The starting design is a small helical binder of 64 residues, set against an ester cyclase from Actinomycetes.

Target sequence: MRTFEVRPGHVPYLPGLTLPGAVVTRFLALVQVTGDADAAQRLMSGIVIFHDVTGFLPRTARRTPSDYAGTLRSQLDALGDSRLVVTELLCDGDHVFVRWRRHGRHRGPINGHPPTGLPLTEMGSTTFRVAEGRIVEVWLQDDRAGLAAQLERNRTVAQVAMEQLSPLTAA

Starting binder: MEEIYNRLEKKYGKKFSDTIPKDKFEKLFEKLKKVFKKHGLKEEDLAEYIIELMEEPFDEAKKQ

The binder's third and fourth helices lie along a target helix running from Arg153 to Thr169, and reach over to the target's Leu118, Pro119, Arg105 and Arg107. All structures here are computed, and every verdict on binding is derived from those models rather than measured.

Each mutant is built on the best design so far, called the template, and compared with it. Mutations are always in the binder, and any residue numbered above 64 belongs to the target.

## Mutant 1

Q: Say we engineer p.His39Asn into the binder. Gain, loss, or no real change in predicted binding?

A: No real change. His39, in the third helix, rests against the target's Arg153 and Val157, and the smaller asparagine reaches both. The ring seems dispensable, and the template stays.

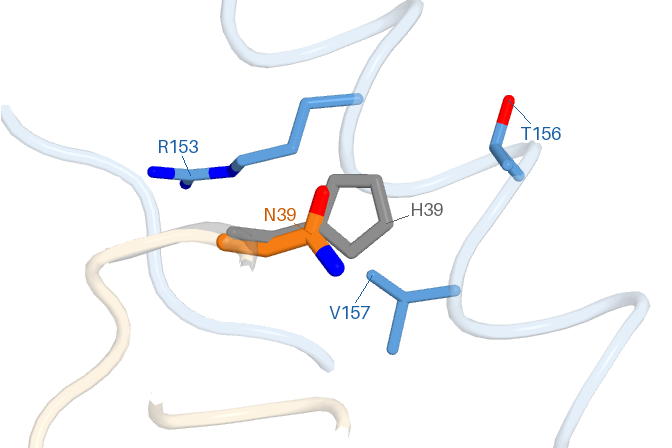
The p.His39Asn site by the target's Arg153, Thr156 and Val157, with the old side chain gray, the new one orange and target residues blue. Here and below, any dashes link polar atoms that lie close in one sampled model; the text goes by what most predictions agree on, which may be fewer bonds.

## Mutant 2

Q: Is p.Leu28Phe predicted to bind more tightly or more loosely than the template?

A: More tightly. Leu28, in the third helix, touches the target's Gln164 and Leu168. Phenylalanine keeps both and adds Leu165, so its broad ring probably covers this hydrophobic patch more fully. Elsewhere, binder Glu48 loses its salt bridge to Arg105 but also escapes the like charge of Asp81. This mutant becomes the template.

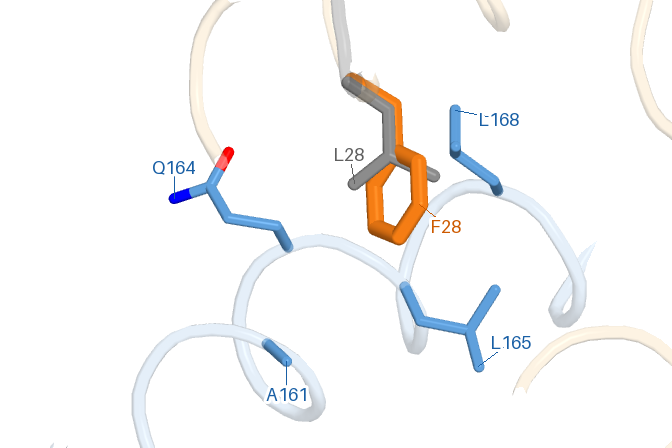
The p.Leu28Phe site with the target's Gln164, Leu165 and Leu168.

## Mutant 3

Q: Claim: p.Glu48Gln and the template bind about equally in the prediction. True or false?

A: True. Glu48, in the fourth helix, now only leans on the target's Arg105. Glutamine keeps that contact and adds a hydrogen bond, but an exposed bond competes with water and may be worth little. Glu48 stays.

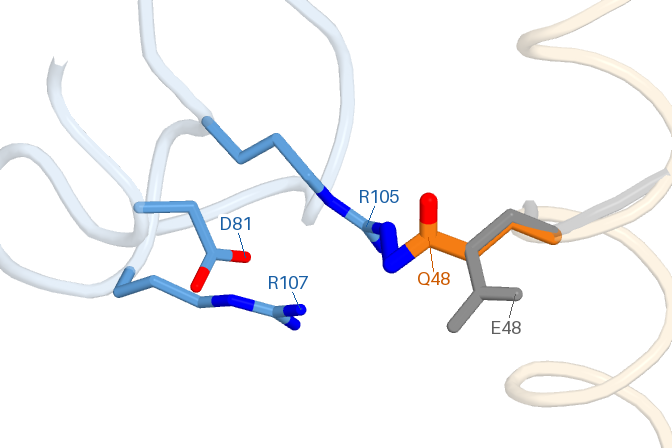
The p.Glu48Gln site with the target's Asp81, Arg105 and Arg107.

## Mutant 4

Q: What is your best estimate: does p.Leu41Ile strengthen, weaken or preserve modelled binding?

A: It preserves it. In the loop between the third and fourth helices, either isomer nestles against the target's Pro119, Arg153 and Val157. New contacts elsewhere, from binder Val35 to Val160 and Phe58 to Thr169, bring no clear benefit. Leu41 stays.

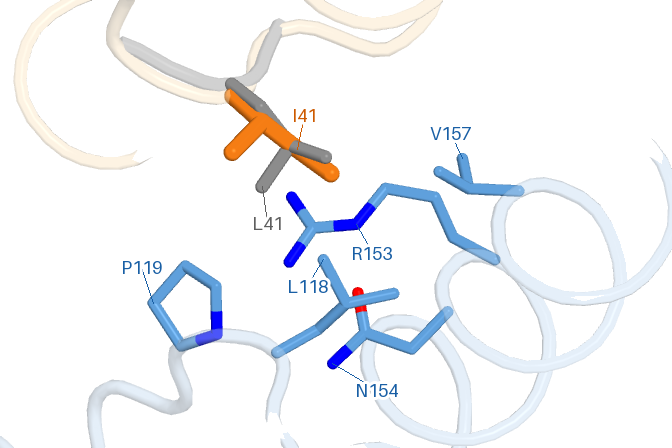
The p.Leu41Ile site with the target's Pro119, Arg153 and Val157.

## Mutant 5

Q: Suppose we introduce p.Phe28Gly. Is the prediction a gain, a loss, or no real change?

A: A loss. Without the ring, position 28 only grazes the target's Gln164 and Leu165 and leaves Leu168. The binder shifts, finding new contacts with Pro167 and Leu165, while its Ile20 and Lys24 lose Leu168 and its Leu53 loses Leu165. The ring apparently anchors this end, and it stays.

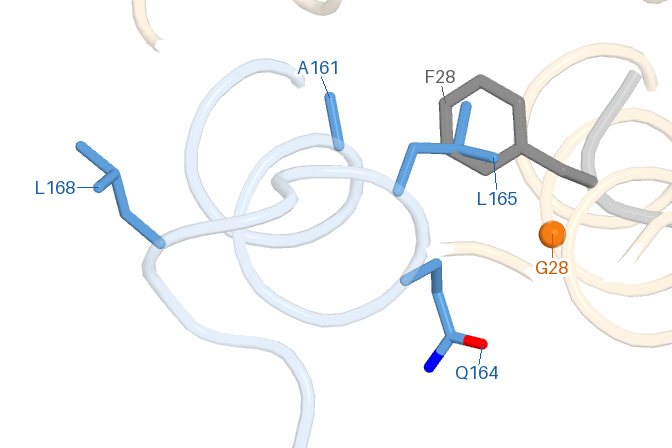
The p.Phe28Gly site with the target's Gln164, Leu165 and Leu168.

## Mutant 6

Q: Would you expect p.Phe29Tyr to bind more tightly or more loosely than the template?

A: Neither; it is predicted to bind about as well. Although next to Phe28 in sequence, neither ring makes a lasting target contact, so the hydroxyl has little to offer. Binder Phe58 picks up Thr169, to no evident effect. Phe29 stays.

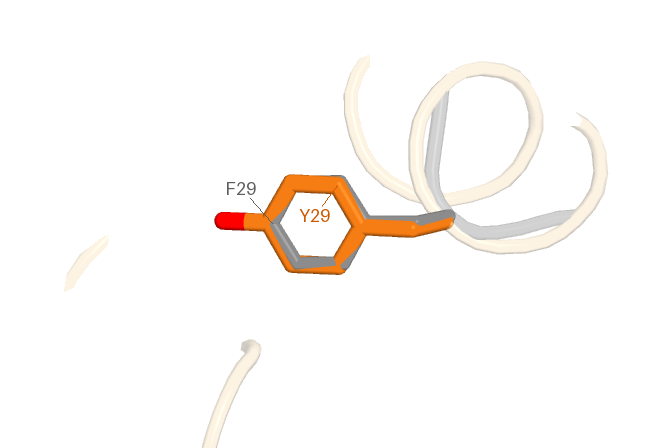
The p.Phe29Tyr site, with no target residue near enough to show.

## Mutant 7

Q: True or false: p.Val35Leu and the template have about equal predicted binding?

A: False; the mutant is predicted to bind better. Val35, in the third helix, reaches only the target's Val157, whereas leucine spans Val157, Val160 and Ala161. Its extra length plausibly fills a nonpolar gap. Binder Lys31 also trades packing for a hydrogen bond to Gln164, while Leu32 gains Gln164 and Phe58 gains Thr169. The template now carries Phe28 and Leu35.

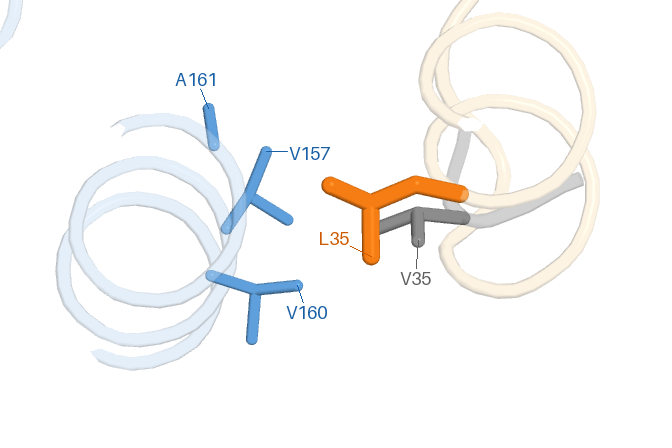
The p.Val35Leu site with the target's Val157, Val160 and Ala161.

## Mutant 8

Q: By your estimate, does p.Ile51Ser strengthen, weaken or preserve binding?

A: It weakens it, by the computed estimate. Neither residue at this fourth-helix position holds onto the target, so direct contacts cannot explain it. Isoleucine may support the binder's own fold: with serine, binder Ile20, Leu35 and Pro57 lose Leu168, Ala161 and Thr169 respectively, and Glu48 nears Asp81 again. Ile51 stays.

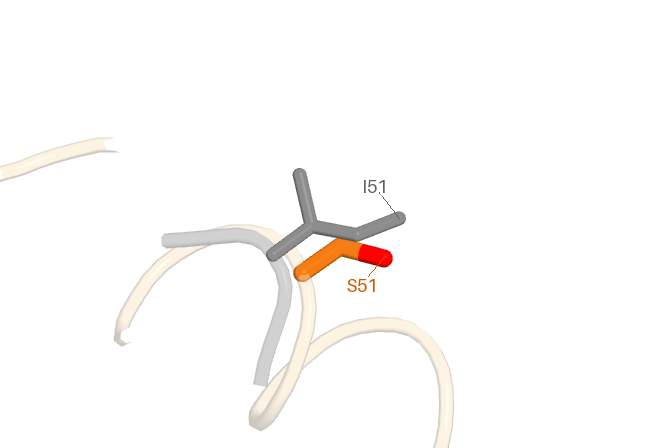
The p.Ile51Ser site, with no target residue near enough to show.

## Mutant 9

Q: Say we make p.Tyr49Phe. Predicted gain, loss, or no real change?

A: No real change. With or without its hydroxyl, this fourth-helix ring lies against the target's Leu118 and Ala161, suggesting that the ring does the work. Binder Leu53 also reaches Ala161, without clear benefit. Tyr49 stays.

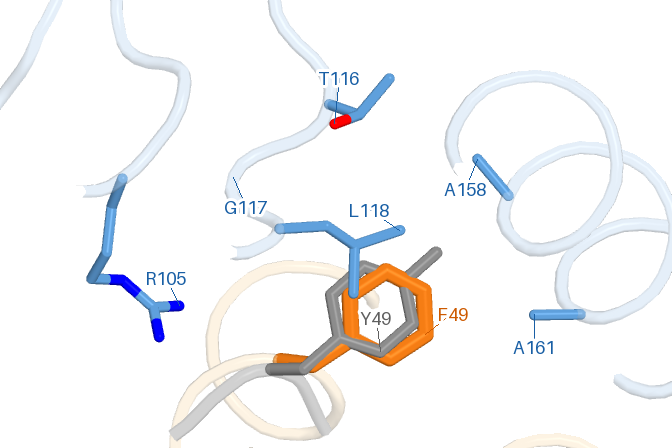
The p.Tyr49Phe site with the target's Leu118 and Ala161.

## Mutant 10

Q: Can you tell me whether p.Phe28Leu binds more tightly or more loosely in the model?

A: Far more loosely. Leucine keeps the target's Gln164 and Leu168 but gives up Leu165, while binder Leu32 loses Gln164 and Phe58 loses Thr169. Even with Leu35 present, the reach of the ring seems to matter. Phe28 stays.

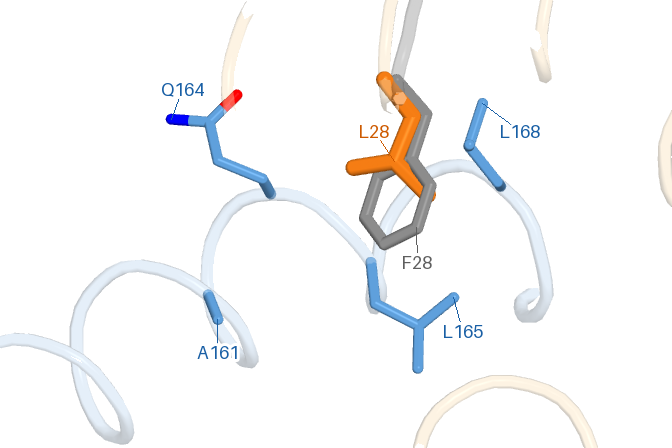
The p.Phe28Leu site with the target's Gln164, Leu165 and Leu168.

## Mutant 11

Q: Claim: p.His39Asn, made on the present template, leaves predicted binding about the same. True or false?

A: True. Asparagine again keeps the target's Arg153 and Val157, and this time adds a hydrogen bond to Arg153 involving the backbone. That makes no clear difference, and His39 stays.

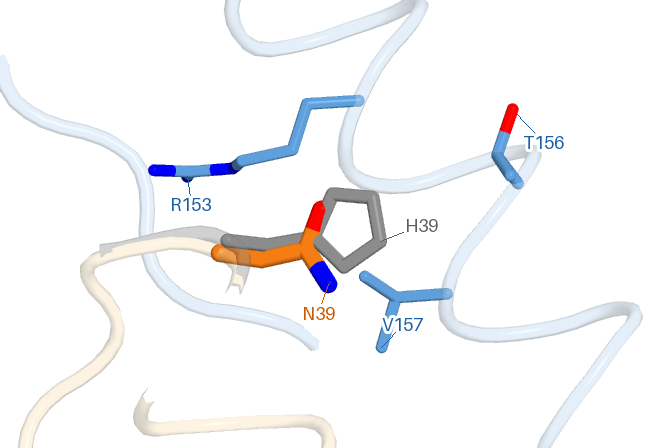
The p.His39Asn site with the target's Arg153, Thr156 and Val157.

## Mutant 12

Q: Could you estimate whether p.Asp18Asn strengthens, weakens or preserves binding?

A: It is predicted to preserve it. Neither side chain at this second-helix position engages the target, so removing the charge probably goes unnoticed at the interface. Asp18 stays.

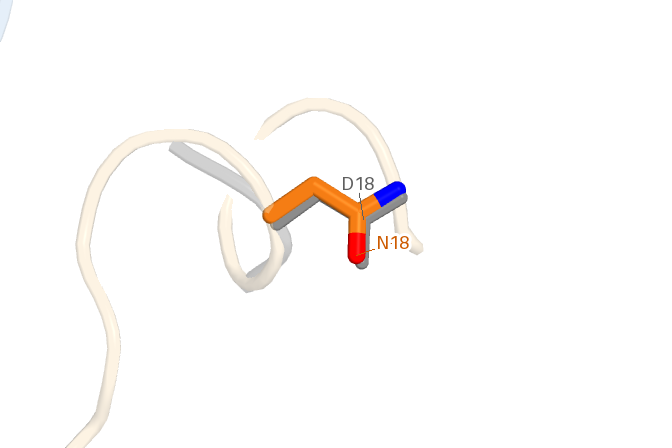
The p.Asp18Asn site, with no target residue near enough to show.

## Mutant 13

Q: Suppose we build p.Phe28Tyr. Gain, loss, or no real change in modelled binding?

A: A loss. Tyrosine keeps the target's Gln164, Leu165 and Leu168, and even hydrogen-bonds to the backbone of Ala161. But binder Lys31 trades its hydrogen bond to Gln164 for simple packing, Leu32 loses Gln164, and Ile20 slips from Leu168 to Thr169. Accommodating the hydroxyl may cost more than its bond repays. Phe28 stays.

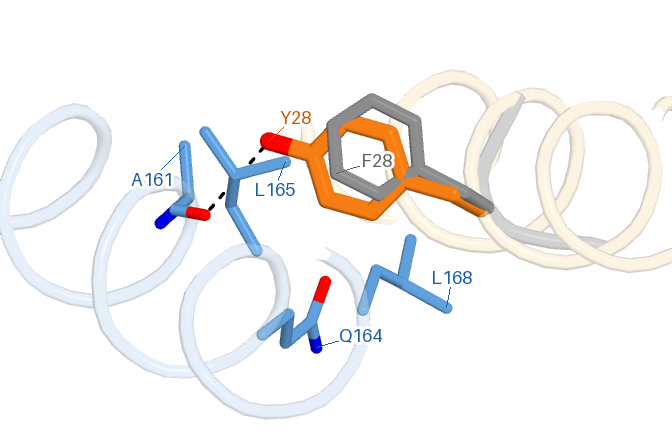
The p.Phe28Tyr site with the target's Ala161, Gln164, Leu165 and Leu168.

## Mutant 14

Q: Should p.Glu52Gln bind more tightly or more loosely than the template, according to the model?

A: Neither; it is predicted to do about as well. Glu52, in the fourth helix, forms a salt bridge with the target's Arg107. Glutamine instead hydrogen-bonds to the Thr116 backbone and touches Gly117, while binder Leu32 loses Gln164. One polar arrangement seems to substitute for another. Glu52 stays.

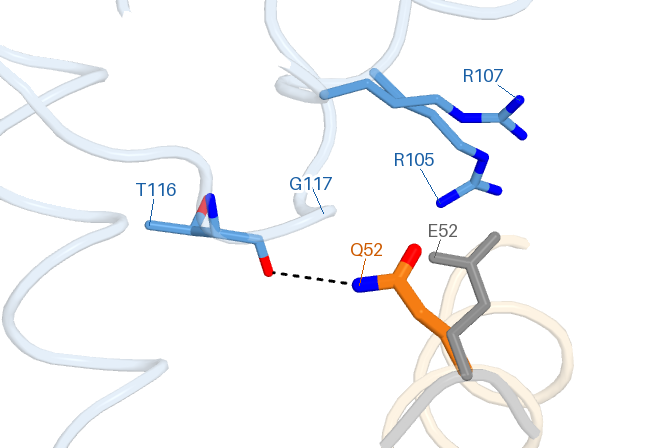
The p.Glu52Gln site with the target's Arg107, Thr116 and Gly117.

## Mutant 15

Q: True or false: p.Tyr49Trp and the template bind about equally in the prediction?

A: True. Tryptophan keeps the target's Leu118 and Ala161, adds Gly117 and Ala158, and hydrogen-bonds to the Thr116 backbone, while binder Leu32 loses Gln164. The site apparently accepts all three rings without rewarding extra size. Tyr49 stays.

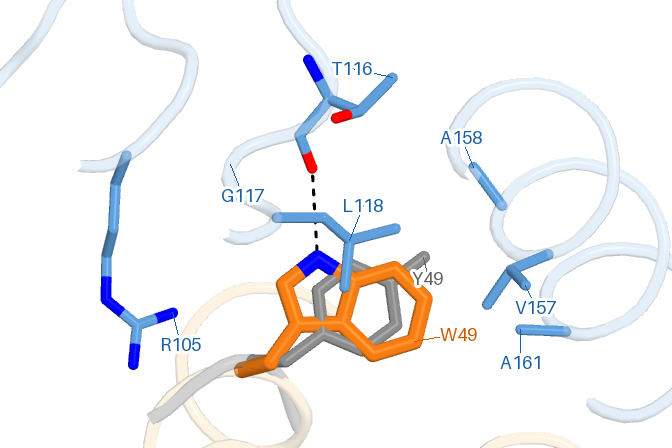
The p.Tyr49Trp site with the target's Thr116, Gly117, Leu118, Ala158 and Ala161.

## Mutant 16

Q: What is your estimate for p.Pro57Asp: does it strengthen, weaken or preserve binding?

A: It weakens predicted binding. Pro57, in the loop after the fourth helix, sits against the target's Thr169, whereas aspartate lies against Leu165. Binder Ile20 gains Thr169, but Phe58 loses it and Leu35 loses Ala161. A charge beside leucine and a looser loop could both contribute. Pro57 stays.

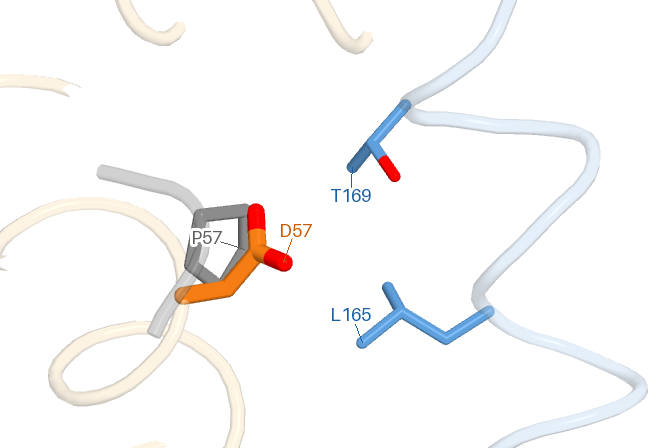
The p.Pro57Asp site with the target's Leu165 and Thr169.

## Mutant 17

Q: Say we engineer p.His39Trp. Is that a predicted gain, a loss, or no real change?

A: A large loss. Tryptophan retains the target's Arg153 and Val157 and adds Thr156, so the contacts do not explain the drop. Since histidine and asparagine perform alike, the larger ring may be too bulky here. His39 stays.

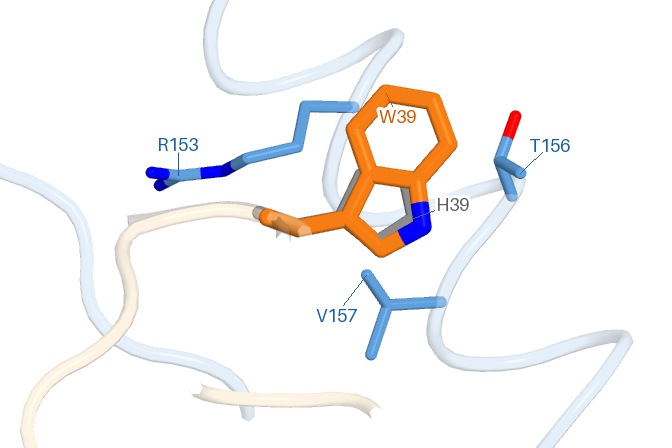
The p.His39Trp site with the target's Arg153, Thr156 and Val157.

## What the target asks of a binder

The best design is p.Leu28Phe + p.Val35Leu. It is predicted to bind far better than the starting design, and its interface is modelled with confidence.

Final binder: MEEIYNRLEKKYGKKFSDTIPKDKFEKFFEKLKKLFKKHGLKEEDLAEYIIELMEEPFDEAKKQ

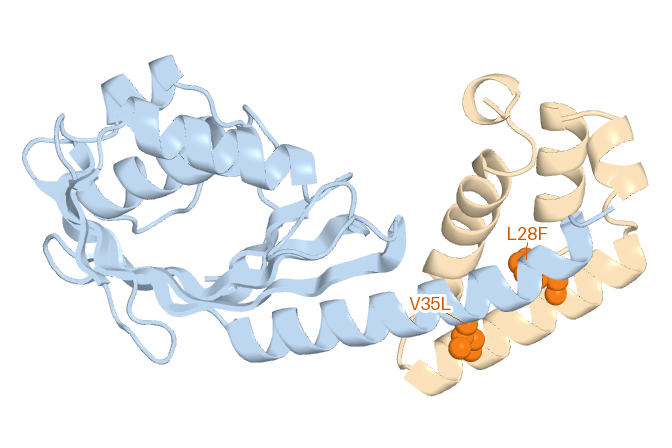
The final complex, with the target pale blue, the binder pale orange and the side chains changed from the start as orange spheres.

The predictions favor close hydrophobic coverage of the target helix. Binder position 28 does best with phenylalanine across Gln164, Leu165 and Leu168, and position 35 prefers leucine to valine across Val157, Val160 and Ala161. Binder Leu32, Phe36, Leu53 and Met54, not tested here, extend that nonpolar face.

Around it, the models accept leucine or isoleucine at 41, any of the three rings tried at 49, histidine or asparagine at 39, and glutamate or glutamine at 48 and 52. An added hydrogen bond is no guarantee of better predicted binding.

They disfavor glycine, leucine or tyrosine at 28, tryptophan at 39 and aspartate in place of Pro57. They also favor keeping Ile51 over serine, even though it makes no lasting contact with the target.